Biochemist: The target is 5-formyltetrahydrofolate cyclo-ligase from Petrotogaceae, possibly just one domain of it: MTKEEIRREILKKRINLKPQFYEQYSKEIIKKVLLILQDLDYKSIALYYPIKNEVNTLPLIEKLLKESKEVYLPKLIGKKMFMSRLHSLDLLKANKYKIPEPINNDFSSQIDIYIIPAIAYDLRKYRIGYGGGYYDNYFIENKKTLLIGIIFDFQLVNYFEENENDIKVDIVITEKRIIQ

The starting design is a 68-residue minibinder: MSSRPDKLSPEERRERAQELFEQFEQYYKEYKANGRHGNPASALQLKVRMAVLKAELEDLLEAARRQQ

Backbone model:
Amino acid sequence: MTKEEIRREILKKRINLKPQFYEQYSKEIIKKVLLILQDLDYKSIALYYPIKNEVNTLPLIEKLLKESKEVYLPKLIGKKMFMSRLHSLDLLKANKYKIPEPINNDFSSQIDIYIIPAIAYDLRKYRIGYGGGYYDNYFIENKKTLLIGIIFDFQLVNYFEENENDIKVDIVITEKRIIQ
Amino acid sequence: MSSRPDKLSPEERRERAQELFEQFEQYYKEYKANGRHGNPASALQLKVRMAVLKAELEDLLEAARRQQ
């Protein structure tokens, strides 16, 4: 299957995920993420605001803010993505794509851990994104520190032919397994 | 690939748990040996690997509990 065929099929499955399974699987994924994070020494972490049935990161974001971690979310300015400091989930404003972003422009390129959304990962941890290249372009200019991909297990595919600029993450986590 | 804890038999889960514990112990020894003369980047990689192994072990234990 091509990347575009994988995107289409996986997005269809994700959109049709029933709410009770969405909440249950997100909770199990976040539990695994927290188990890993608790053993690491870090100050800054970039996540994402979940849209279109992406794994629900909101409880994780709230916990990290309560633990006084430096939390960052993507903010789009023009055709570029930056990681902007988030101080509270109340301090968000939707962009032209209806994606909530931090209201400030307090950007950092010094981020210890990234929690990255995706359409799919293969078993080698290569990422299929939404097709806009925002994360791929971001990591050309910013250091790939620790990259953690989170998806539902049905978004895990065996193999796809990667491009030279495709991102490979360090860890993929689903509600069923952890792949490193 | 047979990495899913819920697809393993009880014997396979015990064998996998022993493998994870042995790998954790090996990384821990390497982490300790990386002390005063070690590379900071290597120490971080070992720490991440140990954290993931610990999380995988917790997955196996949870899967075993659900299947009783």

How does it sit?

Structural biologist: All structures and binding outcomes here are computed, not measured. The binder's second helix lays V48, V52 and A55 across a hydrophobic surface that includes the target's I36, L146 and I171. Its K54, D59, E62 and R66 form salt bridges with the target's D39, K32, K31 and E28, respectively. The binder's N-terminal loop also reaches the target's L123, D153, K176 and R177.

Biochemist: Taking that as the baseline, where does a variant with V48T and A55V land?

Structural biologist: Above it, by prediction, so it becomes the baseline. T48 keeps valine's contact with the target's L146. Where A55 touched the target's I36, the larger V55 meets K32, L35 and I178, plausibly filling that space better. Other contacts shift too: binder L44 gains target L40, while binder E62 loses its salt bridge. Neither substitution can take the credit alone.

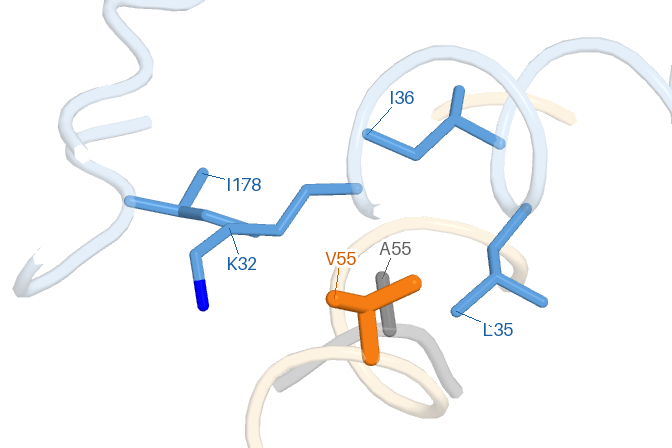
A55V beside target K32, L35, I36 and I178, with the old side chain gray, the new one orange and target residues blue. Each close-up shows one of several predicted models, with close polar atoms joined by dashes; some don't hold up in repeat predictions, and the text doesn't count them.

Biochemist: How does R49K change binding?

Structural biologist: It leaves predicted binding about as is. Arginine rests against the target's Q180, whereas lysine keeps the charge but only grazes it. That contact seems to matter little here, and R49 stays.

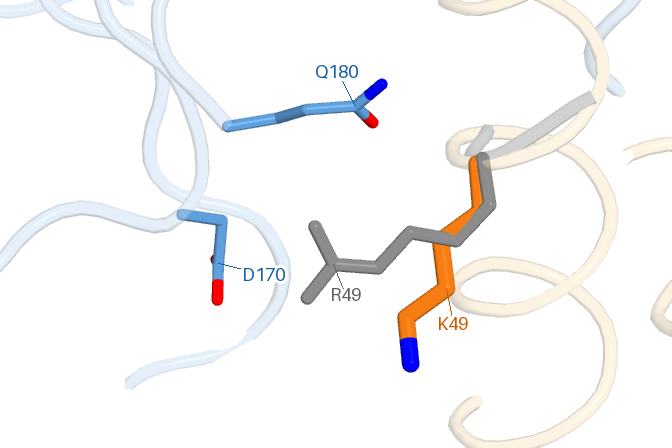
R49K with target D170 and Q180.

Biochemist: Does L44F raise, lower or preserve binding?

Structural biologist: It raises it in the prediction, and F44 joins the baseline. Leucine already contacts the target's L40 and L146; phenylalanine keeps both and reaches I113. The broad, nonpolar ring probably covers this hydrophobic patch more completely.

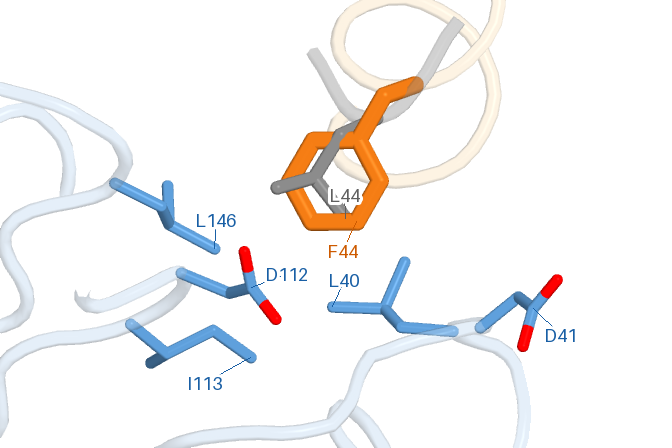
L44F with target L40, D41, D112, I113 and L146.

Biochemist: Would you expect R4Q with F44Y to loosen the binder's hold?

Structural biologist: Yes, the modelled hold loosens sharply, so neither is kept. Q4 still lies against the target's K176 and R177 but loses arginine's salt bridge to D153. Y44 hydrogen-bonds to the backbone of target D41 and gives up I113. Accommodating the hydroxyl may draw the ring off the patch, though the two effects can't be separated.

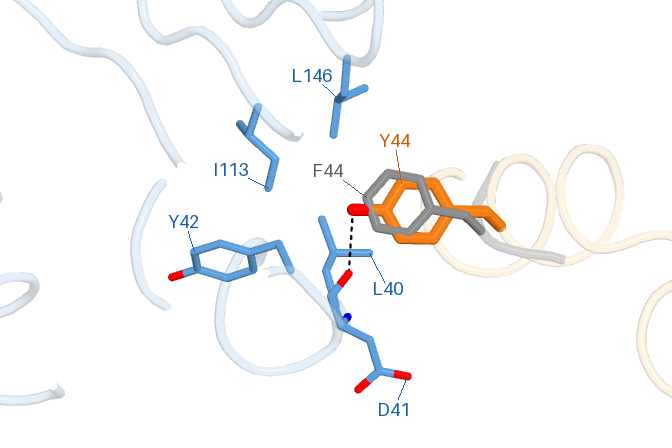
F44Y with target L40, D41, Y42, I113 and L146.

Biochemist: How would you rate F44M?

Structural biologist: Very harmful to predicted binding, so F44 stays. Methionine retains the target's L40 but loses I113 and L146. Being hydrophobic is apparently not enough: a slim, flexible chain doesn't cover what the ring does.

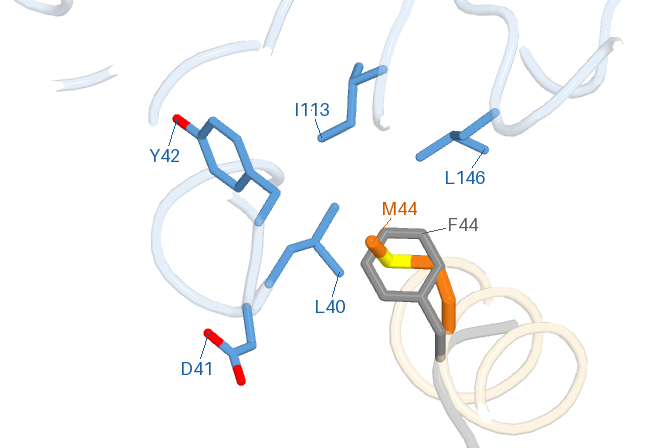
F44M with target L40, D41, Y42, I113 and L146.

Biochemist: What should V52F with V55N do to binding strength?

Structural biologist: Probably weaken it greatly, and the baseline stands. The binder's V52 sits among the target's I36, I171, I178 and Q180, and V55 against K32, L35 and I178. The variant can't be placed reliably, so its contacts are unknown. A ring might crowd the first site, and a polar amide might suit the second poorly.

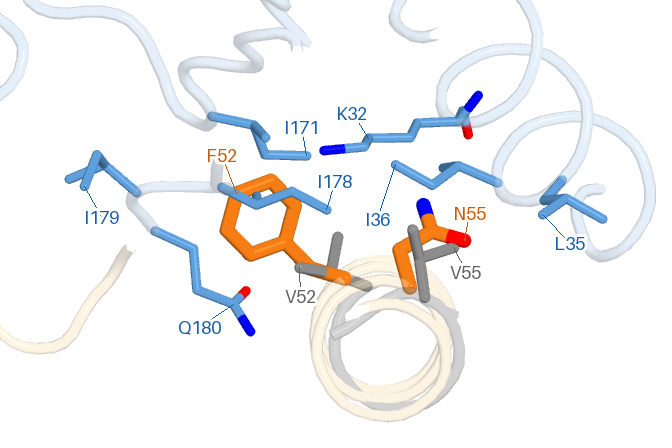
V52F and V55N laid onto the earlier design's pose, with target K32, L35, I36, I171, I178, I179 and Q180.

Biochemist: Where does E56Q land relative to the baseline?

Structural biologist: Above it in the predictions, and it is carried forward. Glutamate merely leans on the target's I178, while glutamine hydrogen-bonds to that residue's backbone. The amide is nearly the same size, but it can donate a hydrogen bond and carries no charge to bury, which likely explains the gain.

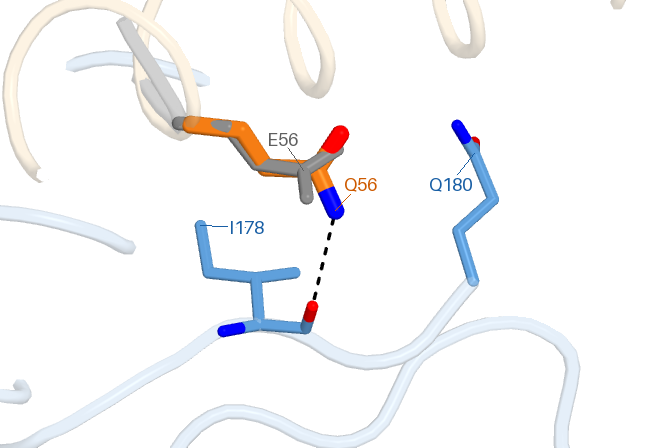
E56Q with target I178 and Q180.

Biochemist: How do L46A and L53T together change binding?

Structural biologist: They boost computed binding, and both enter the baseline. Position 46 has no lasting target contact either way. L53 only brushes the target's Q180, whereas T53 hydrogen-bonds to it, as binder R49 and Q56 now do too. Meanwhile, R49 comes near the like-charged target K125, and binder K47 loses a hydrogen bond to the backbone of target D39. The polar network may help, but neither substitution is isolated.

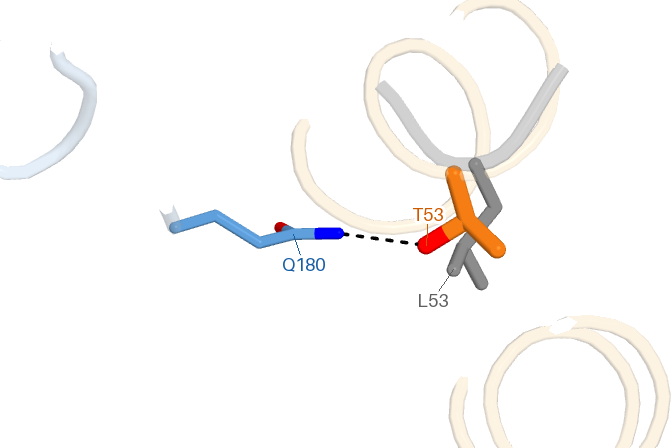
L53T with target Q180.

Biochemist: Does P5L with Q56H raise, lower or preserve binding?

Structural biologist: It lowers predicted binding steeply, and both are dropped. H56 still touches the target's I178 but lacks glutamine's hydrogen bonds to that backbone and to Q180, perhaps because the rigid ring can't match the geometry. L5 loses proline's light contact with target K176 and R177. Nearby, binder S2 loses its backbone hydrogen bond to R177, and binder R4 its salt bridge. Either site could be responsible.

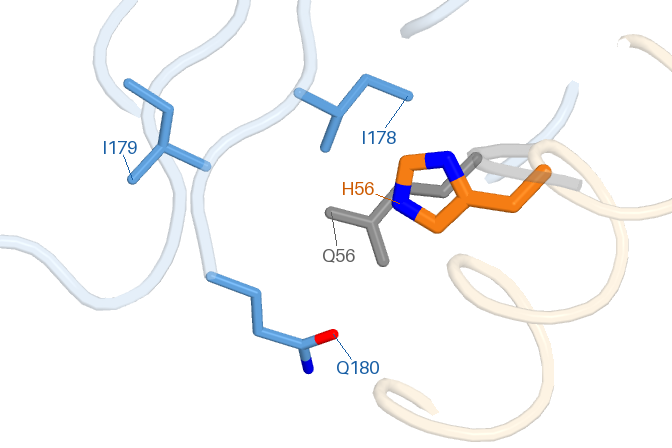
Q56H with target I178, I179 and Q180.

Biochemist: Would you expect S2H to loosen the hold?

Structural biologist: No, the predicted hold is about the same, so the baseline keeps serine. Histidine preserves the contact with target L123 and the backbone hydrogen bond to R177, and adds I179. Binder R4 loses its salt bridge to target D153, however, which might offset that.

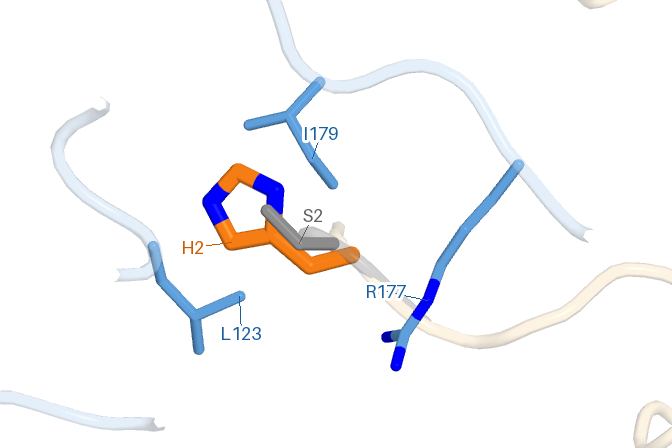
S2H with target L123, R177 and I179.

Biochemist: How would you rate S2H combined with R4P and K7D?

Structural biologist: Most likely beneficial, and all three go into the baseline. H2 again adds the target's I179. P4 stays against target K176 and R177, giving up the D153 salt bridge but also removing a positive charge beside K176; proline may stiffen the loop as well. Position 7 has no consistent target contact before or after. Since S2H alone is neutral, the gain presumably needs at least one of the others.

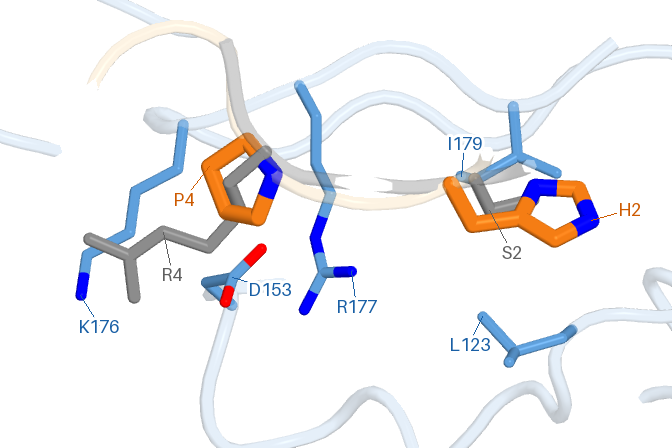
R4P and S2H with target L123, D153, K176, R177 and I179.

Biochemist: What should E11D with Y31W do to binding strength, if anything?

Structural biologist: Probably nothing, and neither is adopted. Both lie on the binder's first helix, and neither the old nor the new side chains make persistent contact with the target.

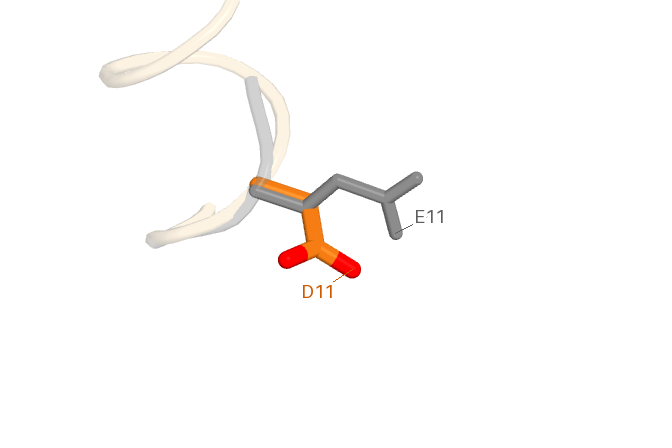
E11D, with no target residue close enough to be drawn.

Biochemist: Where does the variant with F44K and V52H land?

Structural biologist: Far below the baseline by prediction, so it is discarded. F44 covers the target's L40, I113 and L146, and V52 nestles against I36, I171 and Q180. No dependable binding arrangement emerges for the variant. Burying a charge and a polar ring on largely hydrophobic surfaces is probably costly, though I can't divide the blame.

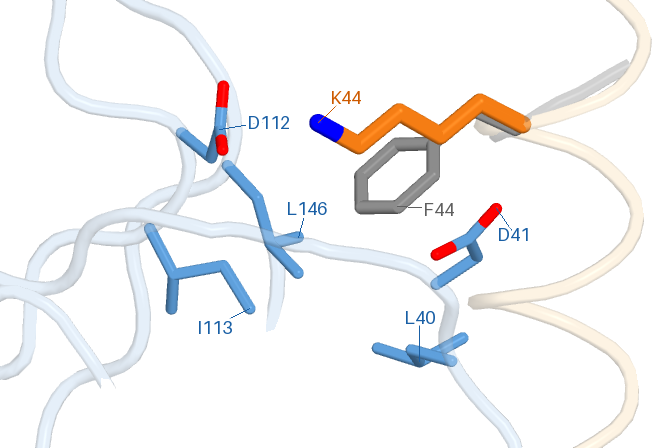
F44K laid onto the earlier design's pose, with target L40, D41, D112, I113 and L146.

Biochemist: How do T53I and E58A change binding?

Structural biologist: They leave modelled binding much as it is, and the baseline is unchanged. Both T53's and Q56's hydrogen bonds to the target's Q180 disappear, while binder V52 picks up target I178. A58 loses glutamate's faint contact with target L35. So those hydrogen bonds look dispensable, or their loss is compensated.

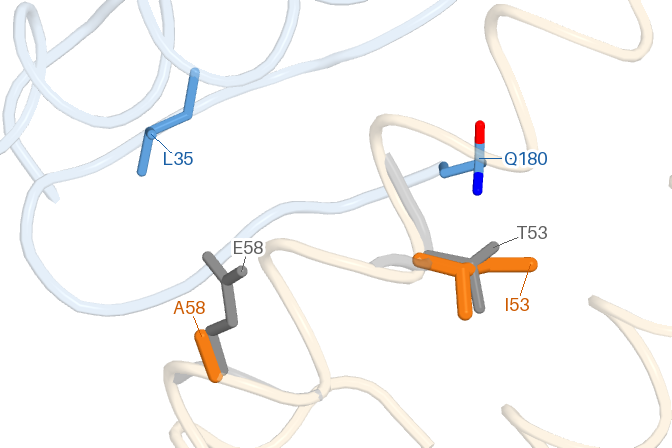
T53I and E58A with target L35 and Q180.

Biochemist: Does D59M raise, lower or preserve binding?

Structural biologist: It roughly preserves it in the prediction, so D59 stays. Aspartate's salt bridge with the target's K32 gives way to methionine lying along K32, R177 and I178. Added packing seems to balance the lost charge pair.

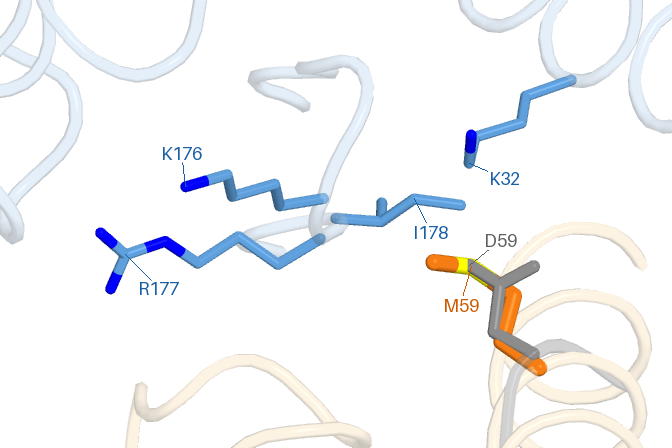
D59M with target K32, K176, R177 and I178.

Biochemist: Which design comes out best overall?

Structural biologist: The baseline reached with S2H, R4P and K7D, which also carries L44F, L46A, T48 and V55 from the first variant, L53T and E56Q. It is predicted to bind far better than the start, with a confidently modelled interface.

Its sequence is: MHSPPDDLSPEERRERAQELFEQFEQYYKEYKANGRHGNPASAFQAKTRMAVTKVQLEDLLEAARRQQ

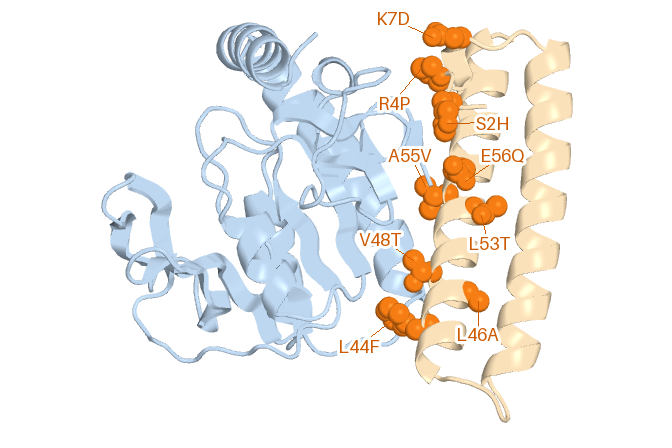
The whole final complex, with the target pale blue, the binder pale orange and side chains that differ from the start as orange spheres.

Biochemist: So what does this target want from a binder?

Structural biologist: The predictions favor a helix with well-fitted side chains: phenylalanine at 44 over the target's L40, I113 and L146, and compact, branched residues at 48, 52 and 55, such as threonine and two valines. They favor glutamine at 56, hydrogen-bonding to the backbone of target I178. These two single substitutions, L44F and E56Q, are the best-supported gains.

At the edges, binder K54 and D59 pair with target D39 and K32, and R49 and T53 meet target Q180, though 49, 53 and 59 tolerate alternatives. In the loop, the favored combination sets H2 against target L123 and I179, and P4 against K176 and R177.

The predictions argue against methionine at 44. On the weaker evidence of paired substitutions, they also disfavor tyrosine or lysine there, bulky rings at 52, asparagine at 55 and histidine at 56.